Q: The target is a structural protein from Pseudomaricurvus alkylphenolicus.

Target sequence: MAPGNPKGPRGIRNNNWLNIRYNPANNWDGQTGADPDGFAIFSTPEFGIRAAAKLITNYRDFHGIDTIRGIIERWAPDSENNTDAYIQHVSDYLHYDPDLPIDLDVYMSLLLHIMAVHENGRMALPGNTEDVIGPGMELAGYARPSPITYAGIS

Starting minibinder: QETPAELAARLREVRDAAKELYEELKTLSPAERIEKAREFLERFKGLSPRAKFHLNTLLGGIFGALKRGDPNADAIFQKAVDDLDEVIRALE

Here is the predicted structure of the unmutated complex.
Amino acid sequence: MAPGNPKGPRGIRNNNWLNIRYNPANNWDGQTGADPDGFAIFSTPEFGIRAAAKLITNYRDFHGIDTIRGIIERWAPDSENNTDAYIQHVSDYLHYDPDLPIDLDVYMSLLLHIMAVHENGRMALPGNTEDVIGPGMELAGYARPSPITYAGIS
Amino acid sequence: QETPAELAARLREVRDAAKELYEELKTLSPAERIEKAREFLERFKGLSPRAKFHLNTLLGGIFGALKRGDPNADAIFQKAVDDLDEVIRALE
């Protein structure tokens, strides 16, 4: 049984902060099973983050999806109001137009962070959320956010 | 990898190109603005991650202000330019 916070939202309990659906055609590193509602379970949250980064990258590489709107529409299809609110939440956090091409090398960490907040609520995430996202992104082949990105040059 | 002097030079290129882009965008439709932005991003696709961060910050601010019709769009853009100039000076 993969340990997540047993009291938290589903994404936290499953070490699957981005709520990736279980798909038997996928064999994600660190995936240990699926929950009763069909969501993947990972052994650590870093592996859940790795899978999310890989999926978003696949949207770009195999489907030509390179905007916040396109990513979120594929991630969370369905209700216009729910999906539009998600797009707005992400776009506002990144200060980036949802219809502009987005550079994943620059934005992946912030994108994963705000999506995790949207999926679980800010209060459910650990205070050191970046200590999970960084290693998870590295597992997916991305560089960790540089100090210059967060602190600026000055 | 990239030296501070090389980064400063690339950031000056980005700044100068962004000033031209901003004036163009003010006269364009929303669809034309997206097309112009793709061209701009393609022009600078070879930037280091440090330089790309500043480019994307500038671009996002420009588009946000213009899209919402902010009466202070010029001042918002000028503030972003001034902030980038401060970064450039710190590298020199």
């Amino acid at each position: 049984m993969a340990p997540g916070n047993p009291k938290g939202p589903r994404g936290i309990r499953n070490n699957n902060w981005l709520n990736i659906r279980y798909n038997p055609a996928n064999n994600w590193d660190g995936q240990t099973g699926a929950d009763p509602d069909g969501f993947a379970i990972f052994s650590t949250p870093e592996f859940g983050i790795r899978a999310a980064a890989k999926l978003i990258t696949n949207y770009r590489d195999f489907h030509g999806i390179d905007t916040i709107r396109g990513i979120i529409e594929r991630w969370a299809p369905d209700s216009e109001n729910n999906t539009d609110a998600y797009i707005q939440h992400v776009s506002d956090y990144l200060h980036y137009d949802p219809d502009l091409p987005i550079d994943l090398d620059v934005y992946m960490s912030l994108l994963l962070h705000i999506m995790a907040v949207h999926e679980n609520g800010r209060m459910a995430l650990p205070g050191n959320t970046e200590d999970v996202i960084g290693p998870g992104m590295e597992l997916a082949g991305y560089a960790r956010p540089s100090p210059i990105t967060y602190a600026g040059i000055s | 990898q990239e030296t501070p002097a090389e980064l400063a030079a690339r950031l000056r290129e980005v700044r100068d190109a962004a000033k031209e882009l901003y004036e163009e965008l003010k006269t364009l439709s929303p669809a034309e603005r997206i097309e112009k932005a793709r061209e701009f991003l393609e022009r600078f696709k070879g930037l280091s991650p440090r330089a790309k961060f500043h480019l994307n910050t500038l671009l996002g601010g420009i588009f946000g202000a213009l899209k919402r019709g902010d009466p202070n769009a010029d001042a918002i853009f000028q503030k972003a330019v001034d902030d980038l100039d401060e970064v450039i000076r710190a590298l020199e």

A: Every structure here is a computed model, and every binding outcome is a prediction drawn from those models, not a measurement.

Q: What does R38Y, in the binder's second helix, do?

A: It is predicted to weaken binding greatly, so the start remains the working design. Binder R38 forms a salt bridge with target D66 and rests against target P101. With tyrosine, no reliable binding arrangement emerges. Losing the charge probably contributes, and the rigid ring may fit poorly.

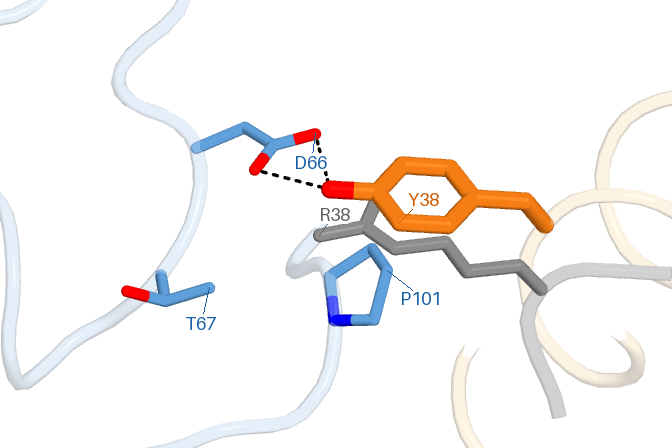
R38Y beside target D66, T67 and P101, with the old side chain gray, the new one orange and target residues blue. Only one of the repeated predictions is pictured each time, with dashes for its possible hydrogen bonds; the discussion ignores those that don't recur across predictions.

Q: And P49I, in the third helix?

A: This mutant scores above the start and becomes the working design. Proline has no consistent target contact, while isoleucine grazes target D105 and A143; binder I34 loses contact with target L100. Such light contacts explain little, though replacing proline may suit the helix.

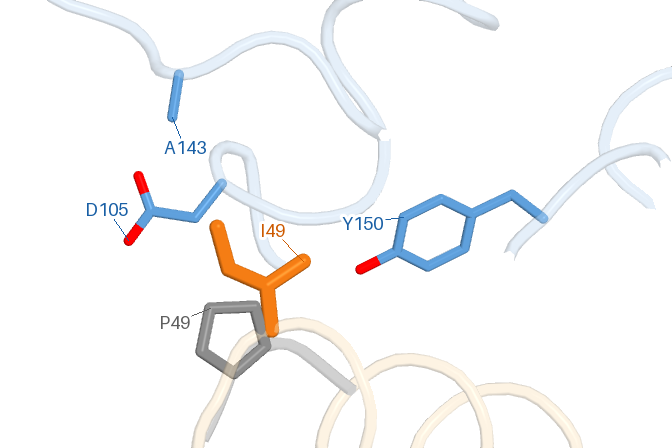
P49I with target D105, A143 and Y150.

Q: How about T57Y/L59Y, in the same helix?

A: The pair is computed to be unfavorable and is dropped. Binder Y59 keeps leucine's contact with target L100 and adds a hydrogen bond to the target P101 backbone. Position 57 trades a faint touch on target Y107 for one on G152. Binder I34 and I49 gain contacts, but binder K52 loses target V106 and binder F63 loses target D97. The larger rings may unsettle their neighbors.

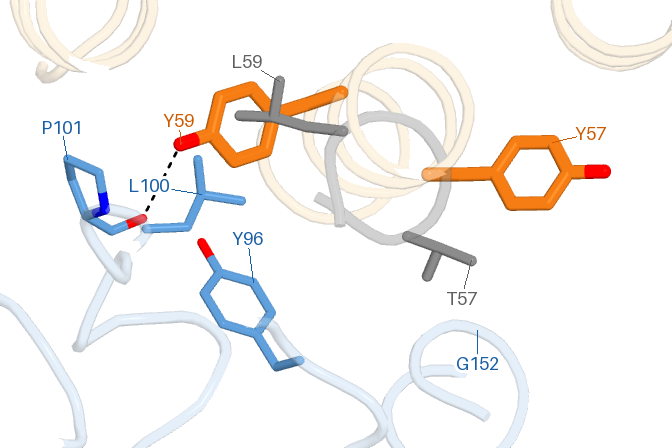
T57Y/L59Y with target Y96, L100, P101 and G152.

Q: What comes of R50K/F63L, also in the third helix?

A: It scores below the working design, which stays. Binder K50 brushes target T149, where arginine had no stable contact. Binder L63 still meets target L100 but, unlike phenylalanine, misses D97. Although binder I49 and N56 gain contacts, the salt bridges from binder R38 to target D66 and binder K67 to target D97 disappear, which may account for the decline.

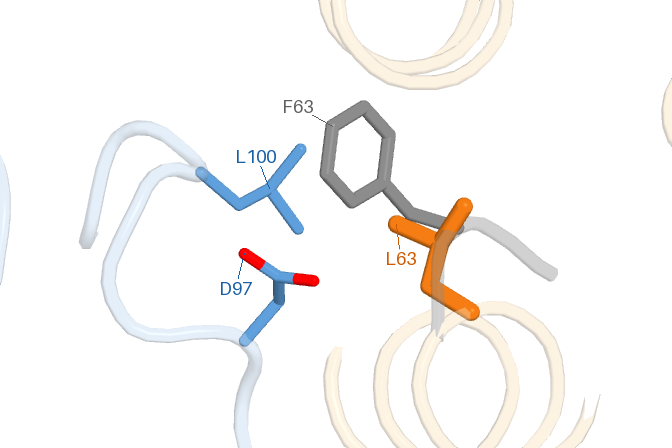
F63L with target D97 and L100.

Q: And R38Q/L59W?

A: Predicted binding weakens sharply, and neither mutation is kept. Binder R38 had engaged target D66 and P101, and binder L59 target L100; the mutant cannot be placed with confidence. Neutral glutamine cannot form a salt bridge and tryptophan may crowd the interface, but their effects cannot be separated.

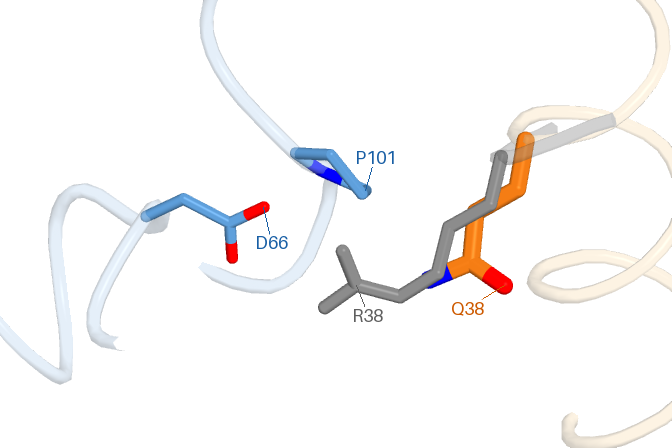
R38Q with target D66 and P101.

Q: What about L41D/K52A, spanning the second and third helices?

A: This is computed to be strongly unfavorable and is discarded. In the working design, binder L41 lies against target P101, while binder K52 bridges to target D103 and D105 and touches V106. The mutant gives no dependable complex. Putting a charge against a nonpolar ring could be costly, as could taking away the aspartates' partner.

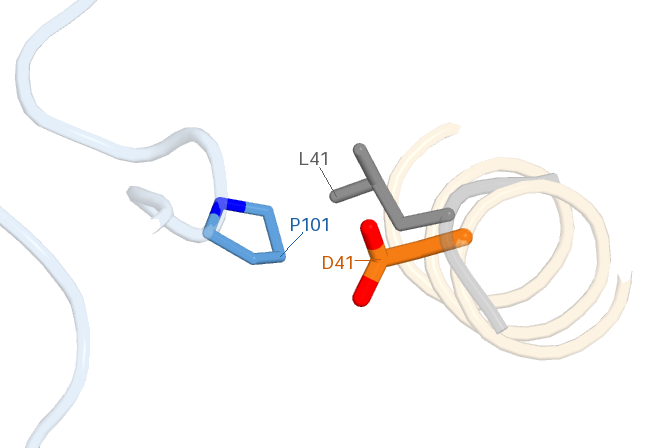
L41D near target P101, with the mutant laid onto the working design's pose.

Q: How does R50S fare?

A: It scores about level with the working design and is not adopted. Where arginine had no lasting contact, serine sits against target T149 and hydrogen bonds to it, and binder H54 now meets target I153. These added contacts bring no clear predicted benefit.

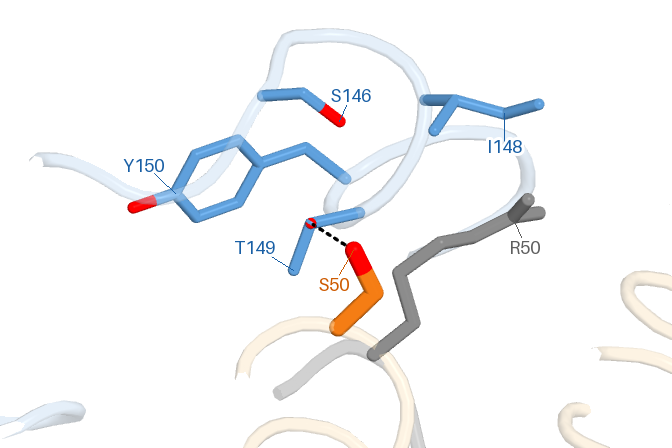
R50S with target S146, I148, T149 and Y150.

Q: What does K52E do?

A: It is predicted to weaken binding severely, so lysine stays. Lysine's salt bridges to target D103 and D105 and its contact with V106 give way to an uncertain placement of the binder. Glutamate probably repels those aspartates.

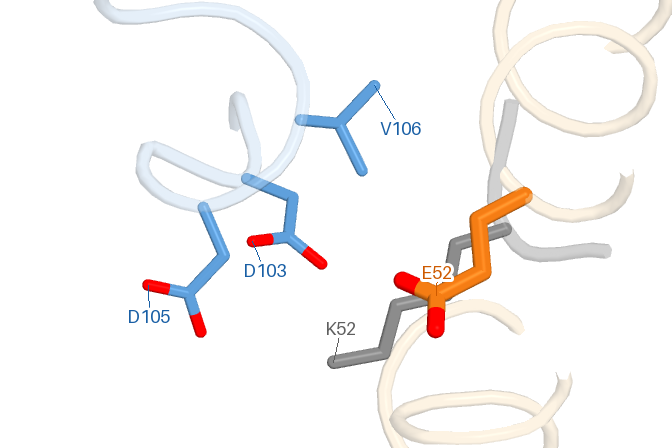
K52E with target D103, D105 and V106.

Q: And K52F/K67H?

A: The mutant scores far below the working design and is set aside. Its modeled position is unreliable. Phenylalanine cannot replace binder K52's salt bridges, and mostly neutral histidine is probably a poor substitute for binder K67, which pairs with target D97 and D99 from late in the third helix, despite lying near target R69. Either mutation could be responsible.

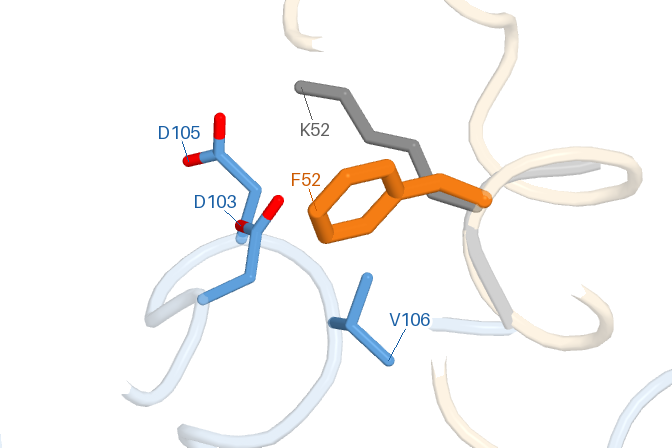
K52F near target D103, D105 and V106, with the mutant laid onto the working design's pose.

Q: What happens with A31K/F53H?

A: The pair is computed to be favorable, and both enter the working design. Position 31, in the second helix, has no regular target contact before or after. In the third helix, histidine keeps phenylalanine's contact with target V106 but loses Y150. Meanwhile binder I34 regains target L100, and binder I49 settles against target D105. That neighboring fit may help, though neither mutation can be credited alone.

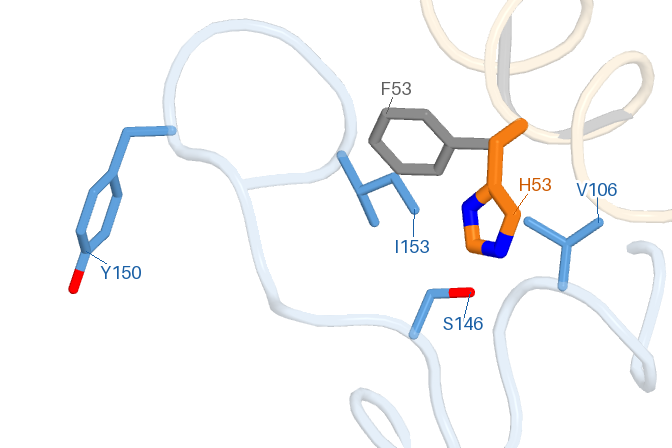
F53H with target V106, S146, Y150 and I153.

Q: What about R38A?

A: It is predicted to weaken binding, so arginine is retained. Alanine still touches target P101 but loses the salt bridge to D66. Binder L41 also loses target P101, while binder K52 gains packing against target D103. Arginine's charge and reach both seem useful.

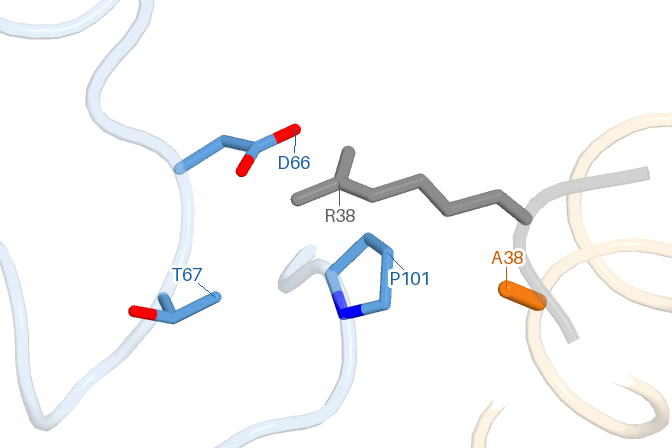
R38A with target D66, T67 and P101.

Q: And R38E?

A: This one scores far below the working design and is not kept. Contact with target P101 survives, but the bridge to D66 is gone. Alanine loses that bridge at a smaller cost, suggesting that glutamate adds repulsion from the aspartate.

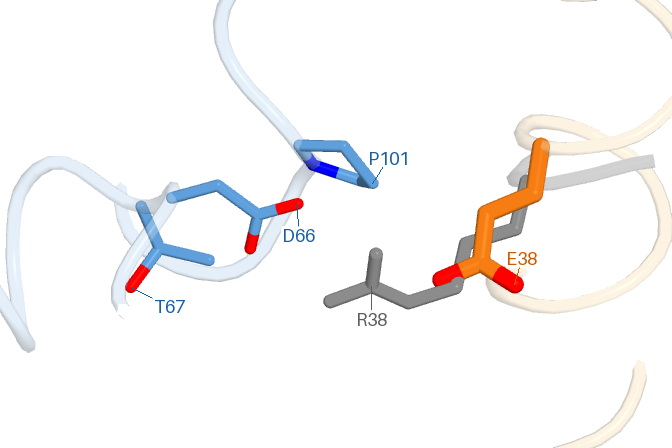
R38E with target D66, T67 and P101.

Q: How does K52R compare?

A: It is predicted to strengthen binding and is carried forward. Lysine at this stage bridges only to target D103 and touches V106. Arginine gives up the valine contact but lies against target D103 and bridges to both D103 and D105. Its broad, positively charged tip likely spans the aspartates more easily.

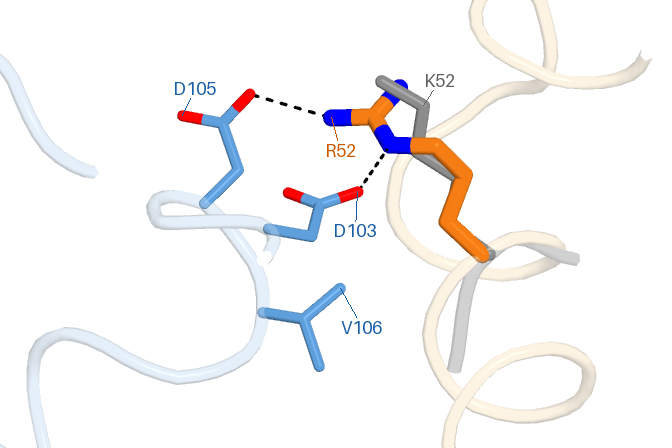
K52R with target D103, D105 and V106.

Q: What about H54Y/N56S, midway along the third helix?

A: The mutant scores above the working design and replaces it. Binder Y54 skims target I148, where histidine had no persistent contact. Binder S56 stays against target Y107 but loses asparagine's hydrogen bonds with Y96 and Y107. The binder shifts: its I34 moves from target D99 and L100 to P101, its I49 gains target V106, and its R52 presses against target D105. The new seating may outweigh the lost bonds, though which mutation drives it is unclear.

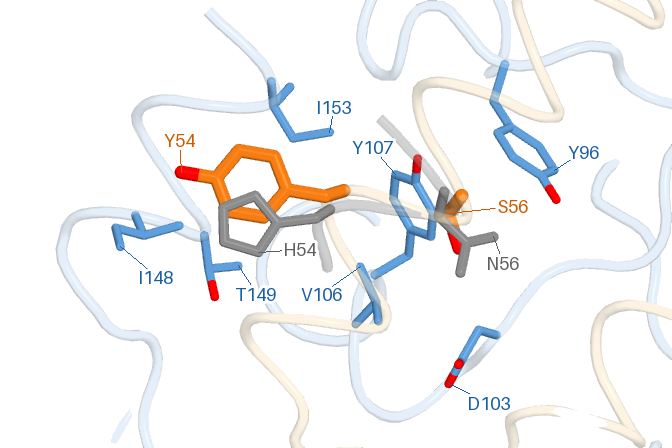
H54Y/N56S with target Y96, D103, V106, Y107, I148, T149 and I153.

Q: And G60N, further along that helix?

A: It is computed to be favorable and joins the working design. Glycine scarcely reaches target L100. Asparagine nestles against target Y96 and L100 and hydrogen bonds to the backbone of target H95 and D97, apparently filling a space where its amide finds polar partners.

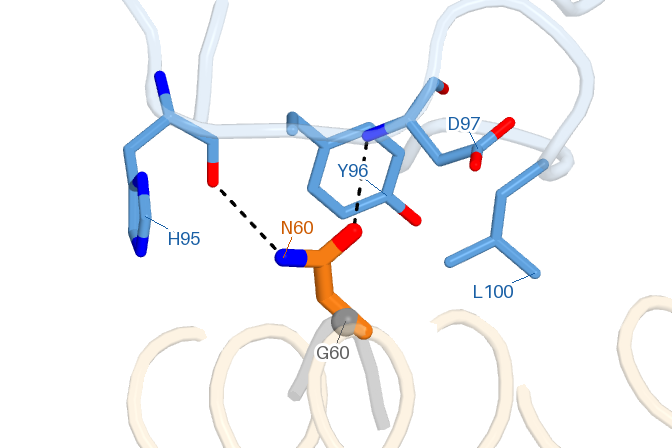
G60N with target H95, Y96, D97 and L100.

Q: What does T57I do?

A: Predicted binding is essentially unchanged, and threonine stays. Both side chains only graze target Y107, so the extra hydrophobic surface probably has little to work with.

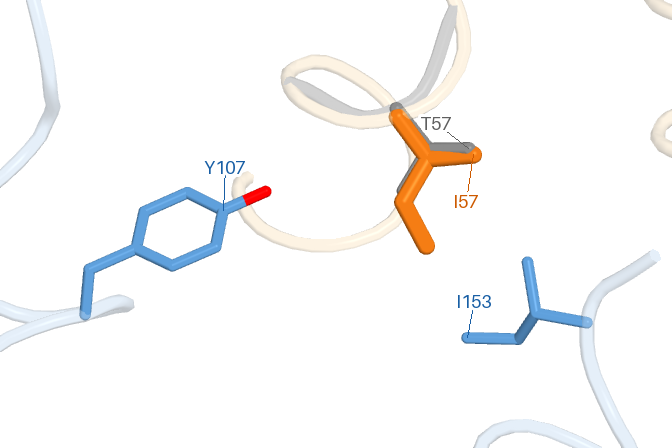
T57I with target Y107 and I153.

Q: Which design comes out best overall?

A: The one carrying A31K/P49I/K52R/F53H/H54Y/N56S/G60N. It scores far above the start, and its interface is predicted with confidence.

Final sequence: QETPAELAARLREVRDAAKELYEELKTLSPKERIEKAREFLERFKGLSIRARHYLSTLLNGIFGALKRGDPNADAIFQKAVDDLDEVIRALE

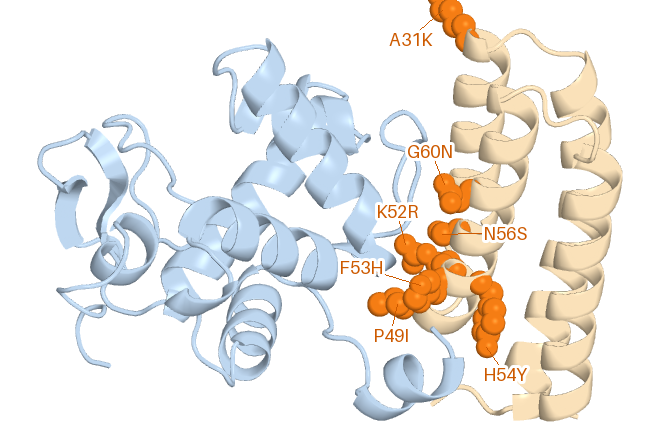
The final complex, with the target pale blue, the binder pale orange and side chains that differ from the start as orange spheres.

Q: What does this target want from a binder?

A: The predictions favor positive side chains facing its aspartates: binder R38 at target D66, and binder R52, preferred over lysine, at target D103 and D105. Binder K67 likewise pairs with target D97 and D99, though no mutant isolates its contribution.

Between these charges, the favored design sets nonpolar binder I34, L41, L59 and F63 against the target loop bearing L100 and P101, while binder N60 hydrogen bonds to that loop's backbone. Against the target's helices, isoleucine is preferred to proline at binder position 49, beside target D105 and V106. Binder H53 meets target V106 and Y150 in the final model, binder Y54 meets target I153, and binder S56 meets target Y107, but the support for these rings and the small serine comes only from paired mutations.

The predictions argue most clearly against negative charge at binder position 38 or 52, and against tyrosine or alanine at 38. Aspartate at 41, large rings at 59 and leucine at 63 also warrant caution, although each appears only within an unfavorable pair.